# Shaping a nanobody against a Tautonia S30EA protein

The target is the sigma 54 modulation protein / S30EA ribosomal protein from Tautonia, possibly a single domain of it.

Target sequence: MRVVVRGVGVVVDRAIREHAGRRVGSALGRFGPRLGRVTLRLSIDGGSAVPGVRCGVTLGMPDGSVGVEDSGDEAFEAISRAVDRAGRALGREVDRRRAAI

Starting nanobody: QVQLQESGGGSVQAGGSLRLSCVASGSISSIKSMDWYRQAPGKQRELVAGIFRDGLRYYGDFVKGRFTISRDNAKNTVYLQMDSLKPEDTAVYYCAAAVVGSGGRREDYWGHGTQVTVSS

This is the structural model for those sequences.
Amino acid sequence: MRVVVRGVGVVVDRAIREHAGRRVGSALGRFGPRLGRVTLRLSIDGGSAVPGVRCGVTLGMPDGSVGVEDSGDEAFEAISRAVDRAGRALGREVDRRRAAI
Amino acid sequence: QVQLQESGGGSVQAGGSLRLSCVASGSISSIKSMDWYRQAPGKQRELVAGIFRDGLRYYGDFVKGRFTISRDNAKNTVYLQMDSLKPEDTAVYYCAAAVVGSGGRREDYWGHGTQVTVSS
């Protein structure tokens, strides 16, 4: 499992990248054998004078991908929410495939 | 309540540099981001740069690498280093802070502004 963090219109520093890596490991580590590349994209959320942060997560697998996004008042919150949503989405997909047996 | 005070504005020749400072005081623990905006006479206020509490930074498209936002958390101060200044950068520069208030609502606080004048 490889974690990539990209900024779209934002500057992502090492502290944010390290946080993202820890969060992905904690929330998605149980799926590690299924995952190749996990890509997080950070951007500004909203059009008001005071923006929030949007985080898009793409989970790469040999047989497809799962994509989700979420937001927060800062990068750490947006990352945590999006990664947790990704784990739930992947868990439901795994359970669905197993139930078909 | 949050109070913001800008400083460091002034006059400079094109190609020069200025460093703006914004000090936050009051109920600062709820600040989620601090931002710089500018407004030239007859123009709309526009985003220059911003920095979130966790260090994520962003810039307006016109900045093109000429300005750098930074923060000193110990002093509750955000800086805007402005390099390669052009006459079109002439404006009043405002500091703003985003606060998540009661009930989770965002509230904006603004400073009084500091004048930046860039001459040919």
């Amino acid at each position: 499992m490889r974690v990539v963090v990209r900024g779209v219109g934002v500057v992502v520093d090492r502290a944010i990248r390290e946080h993202a890596g820890r969060r992905v490991g904690s929330a998605l580590g149980r799926f590690g054998p299924r995952l190749g590349r996990v890509t997080l994209r950070l951007s500004i959320d909203g059009g008001s004078a005071v923006p929030g942060v949007r985080c898009g997560v793409t989970l790469g697998m040999p047989d497809g991908s799962v994509g989700v996004e979420d937001s927060g008042d800062e990068a750490f919150e947006a990352i945590s929410r999006a990664v947790d949503r990704a784990g739930r989405a992947l868990g439901r997909e795994v359970d669905r495939r197993r139930a078909a047996i | 309540q949050v109070q913001l005070q800008e400083s460091g504005g002034g006059s400079v020749q094109a190609g020069g540099s200025l460093r703006l400072s914004c000090v936050a005081s009051g109920s600062i623990s709820s600040i989620k981001s601090m931002d710089w905006y500018r407004q030239a006479p007859g123009k709309q206020r526009e985003l220059v740069a911003g920095i979130f509490r966790d260090g994520l930074r962003y810039y307006g498209d016109f900045v093109k690498g000429r300005f750098t936002i930074s923060r000193d958390n110990a002093k509750n101060t955000v800086y805007l280093q402005m390099d390669s200044l052009k006459p079109e950068d002439t404006a009043v520069y405002y500091c703003a802070a985003a606060v998540v208030g009661s009930g989770g609502r965002r509230e904006d606080y603004w400073g009084h502004g500091t004048q930046v004048t860039v001459s040919s």

All structures and binding effects here are computed, and none has been measured at the bench. Numbering runs sequentially along each chain rather than following an antibody scheme.

The nanobody sits mainly on its CDR2. Its F52 lies against target I44, P51, G52, V53, D73 and E74, while its L56 nestles among aliphatic side chains. Binder D54 meets the helix at target A75 and F76, and binder residues 57 to 59 run alongside target V10 and V11. CDR3 meets target V50, P51 and D73. Elsewhere, K32 of CDR1 touches target D73, and framework Y37 hydrogen-bonds to the backbone of target A49.

## 1. R to S at position 57

Binder R57 rests on target V11, and their backbones share a hydrogen bond. Serine is predicted to diminish binding. The nanobody docks differently, with S57 bonding to the backbone of target F31. In this background, the long side chain may help keep CDR2 in register.

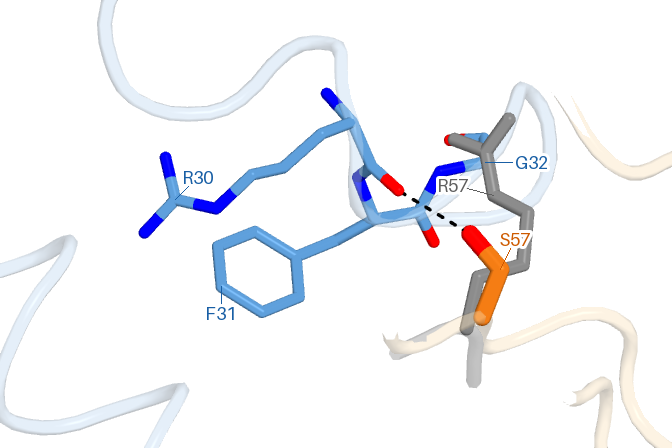
R (gray) to S (orange) at position 57, with the old binder overlaid on the new pose and target R30, F31 and G32 in blue. These views use one predicted model apiece and draw its polar contacts as dashes; a bond that most other predictions lack is treated as absent in the text.

## 2. R to A at position 57

Alanine cuts the same arginine, lying against target V11, back to a methyl. The prediction is diminished binding. A57 grazes target F31 in a shifted pose, binder Y37 loses its hydrogen bond, and binder F52 leaves target P51 and D73, suggesting disruption well beyond the swap.

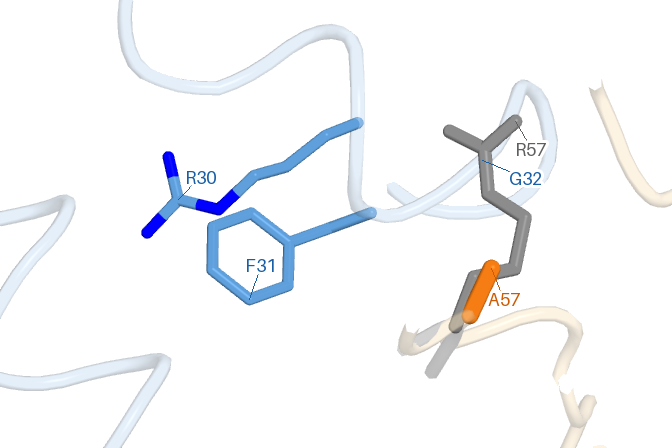
R to A at position 57 near target R30, F31 and G32, with the old binder overlaid on the new pose.

## 3. R to W at position 53

Binder R53 forms a salt bridge with target E74. Tryptophan is predicted to diminish binding, and no reliable pose emerges. Either the bulky ring or the lost charge could be responsible.

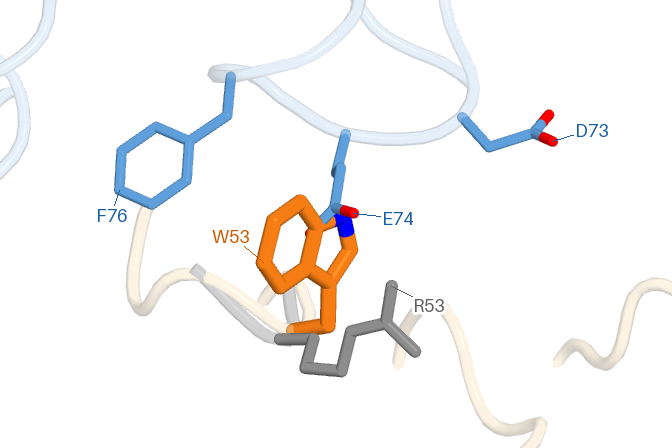
R to W at position 53, overlaid on the earlier pose beside target D73, E74 and F76.

## 4. L to I at position 56

Binder L56 sits among target V10, V12, I16, V53 and A75. Its isomer is predicted to diminish binding sharply, leaving the docking uncertain. Isoleucine is similarly hydrophobic but branches nearer the backbone, so this pocket probably selects for shape.

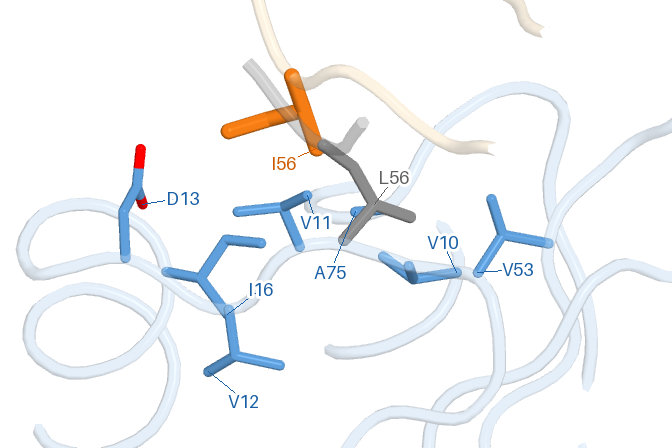
L to I at position 56 among target V10, V12, I16, V53 and A75.

## 5. R to V at position 57

Valine offers target V11 a compact hydrophobic neighbor in place of arginine. This swap is predicted to diminish binding. No dependable pose results, and hydrophobicity alone seems not to replace arginine here.

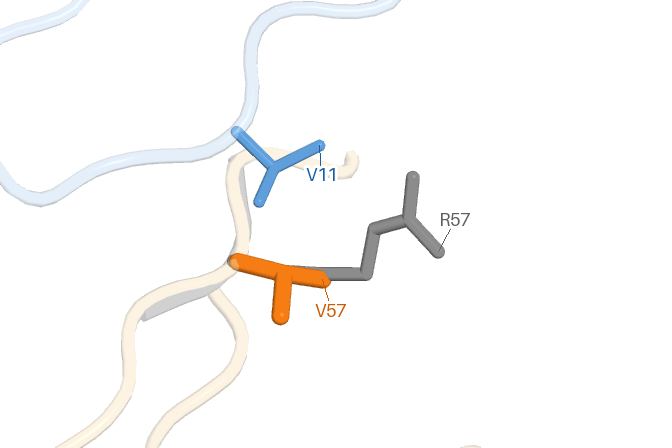
R to V at position 57 beside target V11.

## 6. V to L at position 100

In CDR3, V100 leans on target D73. With leucine, predicted binding is essentially unchanged, so valine stays. L100 only brushes D73, and binder R53 loses its salt bridge to target E74, which suggests that bridge is dispensable.

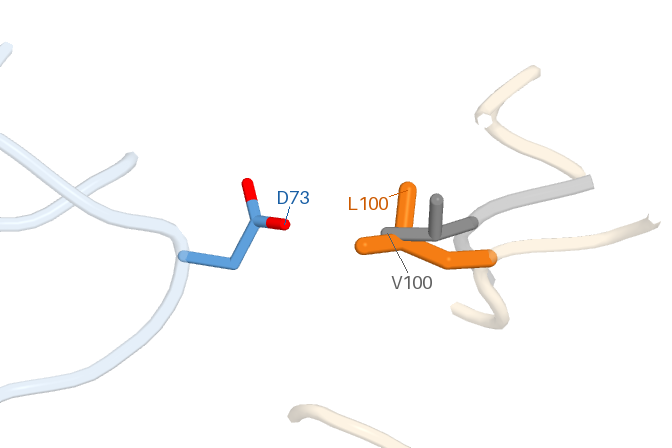
V to L at position 100 beside target D73.

## 7. A to L at position 98

Binder A98 holds its methyl against target V50. Enlarging it to leucine is predicted to diminish binding. The complex cannot be placed with confidence, perhaps because the target loop leaves little room.

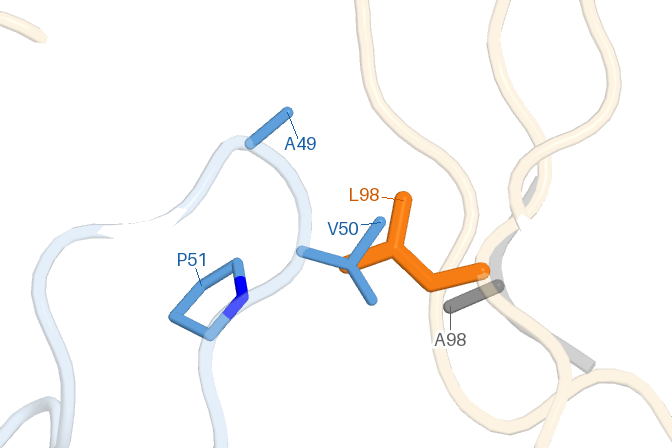
A to L at position 98, overlaid on the earlier pose beside target A49, V50 and P51.

## 8. R to K at position 57

Lysine retains the charge and much of the reach of the arginine on target V11. Predicted binding holds level, and the swap is not kept. K57 preserves the backbone bond without the packing, while binder D54 gains a backbone hydrogen bond to target E74. Lysine appears sufficient to maintain the register.

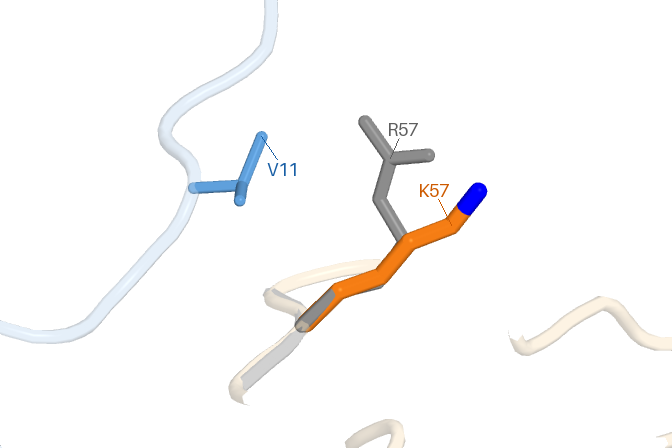
R to K at position 57 beside target V11.

## 9. R to I at position 106

Binder R106 hydrogen-bonds to the backbone of target V50 and P51. Isoleucine is predicted to diminish binding greatly, with no trustworthy pose. Its side chain cannot donate hydrogen bonds, so CDR3 probably loses an anchor.

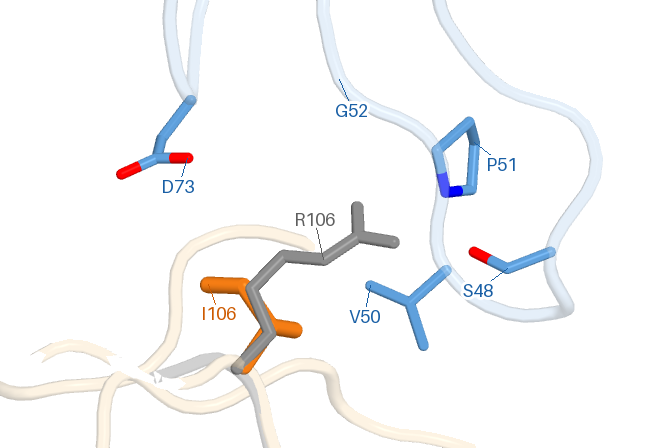
R to I at position 106, overlaid on the earlier pose near target V50, P51 and D73.

## 10. L to Y at position 56

Tyrosine replaces the leucine in the pocket around target V12, I16 and V53. Predicted binding diminishes steeply, and the docking is unresolved. A large ring with a polar tip likely fits poorly among these aliphatic residues.

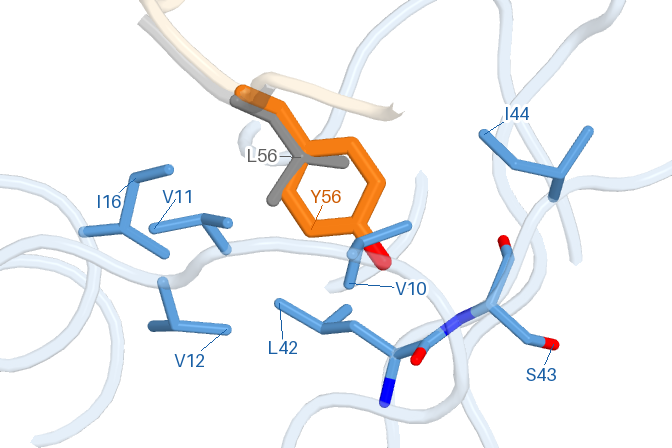
L to Y at position 56, overlaid on the earlier pose near target V10, V12, I16 and L42.

## 11. D to T at position 54

Binder D54 touches target E74, A75 and F76, hydrogen-bonding to the backbone of A75 and F76 despite E74's like charge. Neutral threonine is predicted to diminish binding severely. No firm pose remains. Aspartate plausibly caps the start of the helix, a benefit that would outweigh the repulsion.

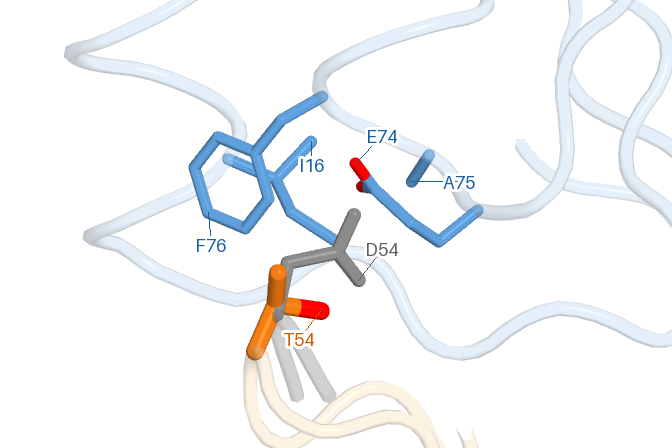
D to T at position 54 beside target E74, A75 and F76.

## 12. V to G at position 100

Glycine removes the valine side chain resting on target D73. The swap is predicted to diminish binding. G100 makes no lasting contact, the pose moves, binder Y37 loses its bond to target A49, and binder F52 leaves target G52 and D73. A floppier CDR3 may be the cause.

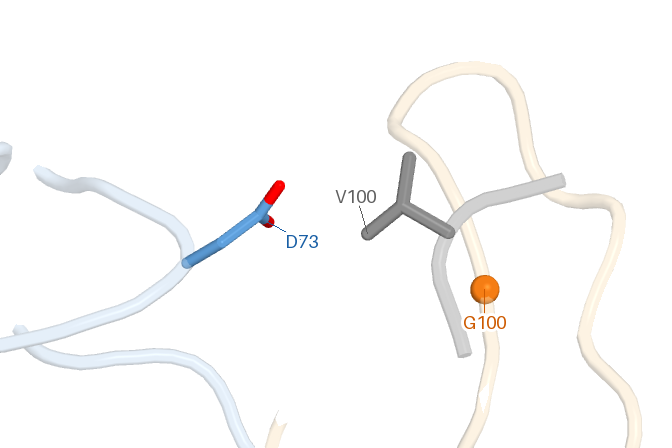
V to G at position 100 near target D73.

## 13. Y to R at position 58

Binder Y58 lies across target V10, I44 and P51. Arginine is predicted to boost binding, making this the best design so far. R58 keeps I44 and P51, but binder F52 loses target G52 and D73, and binder V100 also leaves D73. These contacts do not explain the gain.

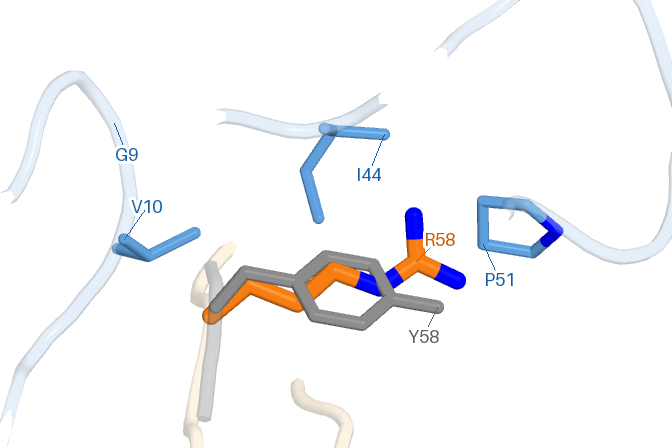
Y to R at position 58 among target G9, V10, I44 and P51.

## 14. A to G at position 98

With binder R58 in place, this design removes the methyl that touches target V50. It is predicted to boost binding and is carried forward. G98 only skims V50. Given leucine's result here, extra room may let the target loop settle.

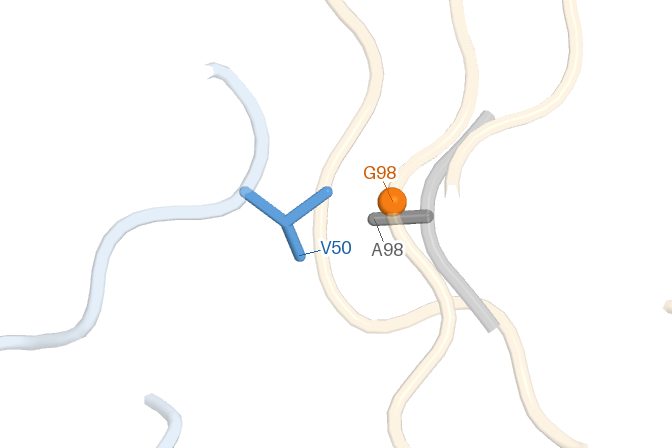
A to G at position 98 beside target V50.

## 15. Y to W at position 59

Binder Y59 rests against target V11. Compared with the best design so far, tryptophan is predicted to diminish binding sharply. W59 scarcely reaches V11, and binder R57 stops packing there too, so the larger ring probably sits awkwardly.

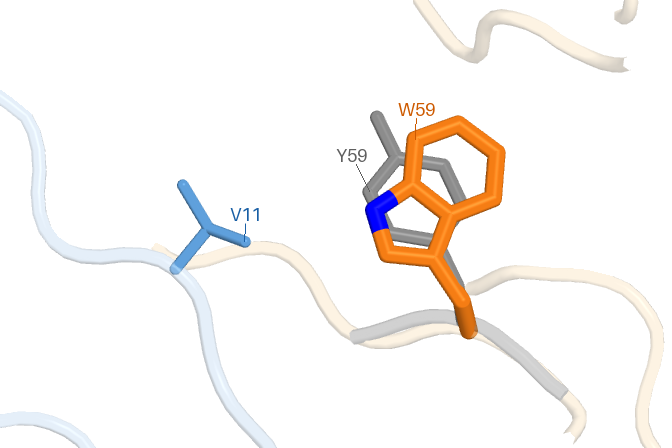
Y to W at position 59 beside target V11.

## 16. L to F at position 56

Phenylalanine brings a ring without a hydroxyl to leucine's place among target V12, I16 and A75. Binding is predicted to diminish greatly, and no convincing pose appears. Together with isoleucine and tyrosine, this points to shape rather than polarity as the constraint.

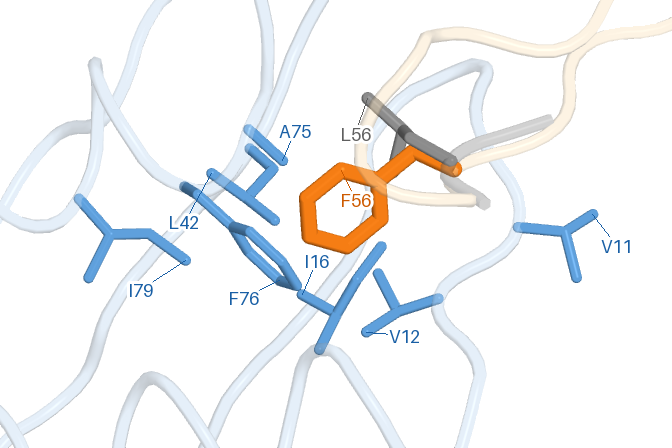
L to F at position 56, overlaid on the earlier pose near target V12, I16, A75 and F76.

## 17. R to S at position 57

Serine again replaces the arginine on target V11, now in a binder carrying R58 and G98. This time it is predicted to boost binding, and it is kept. S57 retains the backbone bond to V11 without the packing. Perhaps the earlier swaps secure the pose, or serine avoids adjacent positive charges, but the contacts cannot decide.

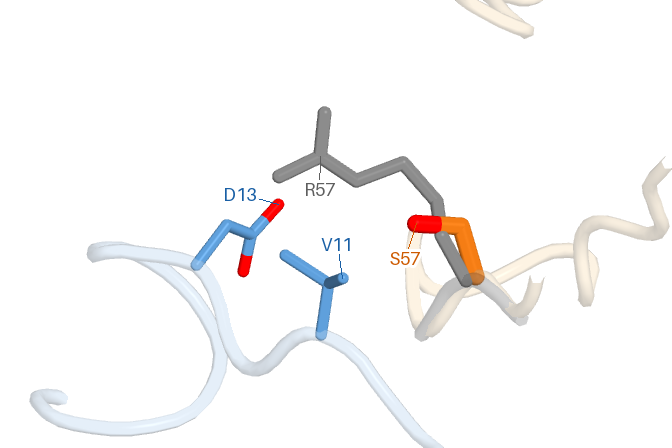
R to S at position 57 near target V11 and D13.

## 18. S to D at position 29

In CDR1, S29 has no persistent target contact. Aspartate leaves predicted binding about the same and is not adopted. Binder F52 regains target G52 and binder R58 reaches target V10, but D29 itself seems too distant to matter.

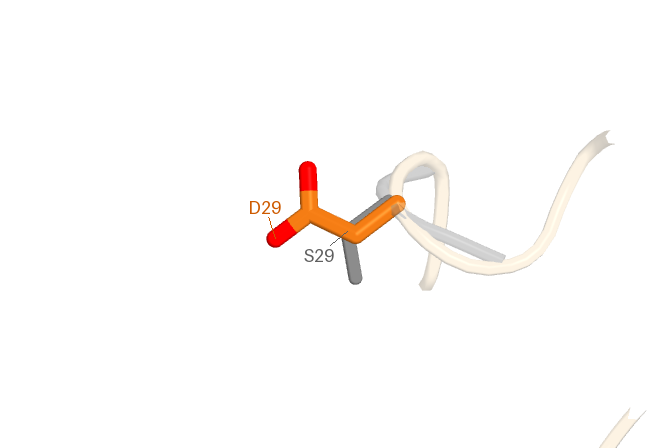
S to D at position 29, with no target residue close enough to draw.

## 19. I to T at position 28

Binder I28 also lacks a stable contact with the target. Threonine is predicted to make little difference to binding, so isoleucine stays. Binder F52 picks up target G52, while T28 remains off the interface, which probably explains the tolerance.

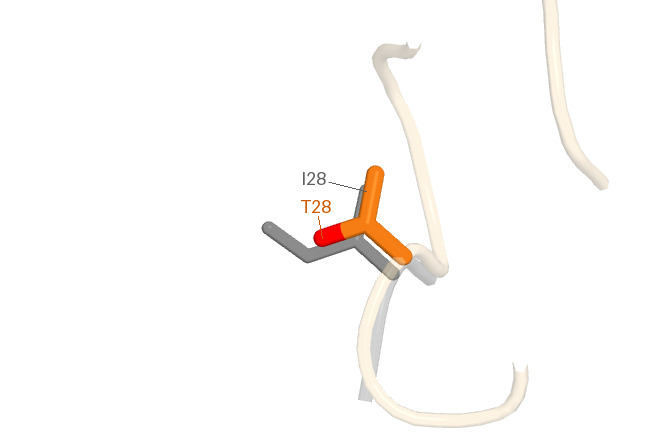
I to T at position 28, with no target residue nearby.

## What this target wants

The best design overall is design 17, which combines Y to R at position 58, A to G at position 98 and R to S at position 57. Together these swaps are predicted to boost binding greatly over the start, with a confidently modelled interface.

Final sequence: QVQLQESGGGSVQAGGSLRLSCVASGSISSIKSMDWYRQAPGKQRELVAGIFRDGLSRYGDFVKGRFTISRDNAKNTVYLQMDSLKPEDTAVYYCAAGVVGSGGRREDYWGHGTQVTVSS

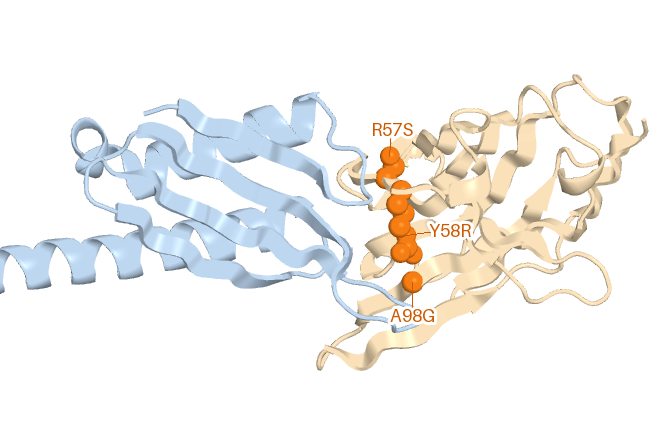
The final complex, with the target pale blue, the binder pale orange and the changed side chains as orange spheres.

The predictions favor an interface carried by CDR2. Binder L56 fills the aliphatic pocket, D54 bonds to the backbone of target A75 and F76, and Y59 rests on target V11. Binder F52, never swapped, covers target I44, P51, V53 and E74. From CDR3, R106 supplies a long, positively charged donor, which in the final model packs against target V50, bonds to its backbone and forms a salt bridge with target D73.

Around that core, the predictions favor arginine at binder position 58, glycine at 98 and an aliphatic residue at 100. Position 57 should preserve its backbone bond to target V11, and serine is favored there only in the design already carrying R58 and G98. The swaps to avoid are rings or altered branching at 56, tryptophan at 53 or 59, bulk at 98, glycine at 100, and giving up the aspartate at 54 or the arginine at 106.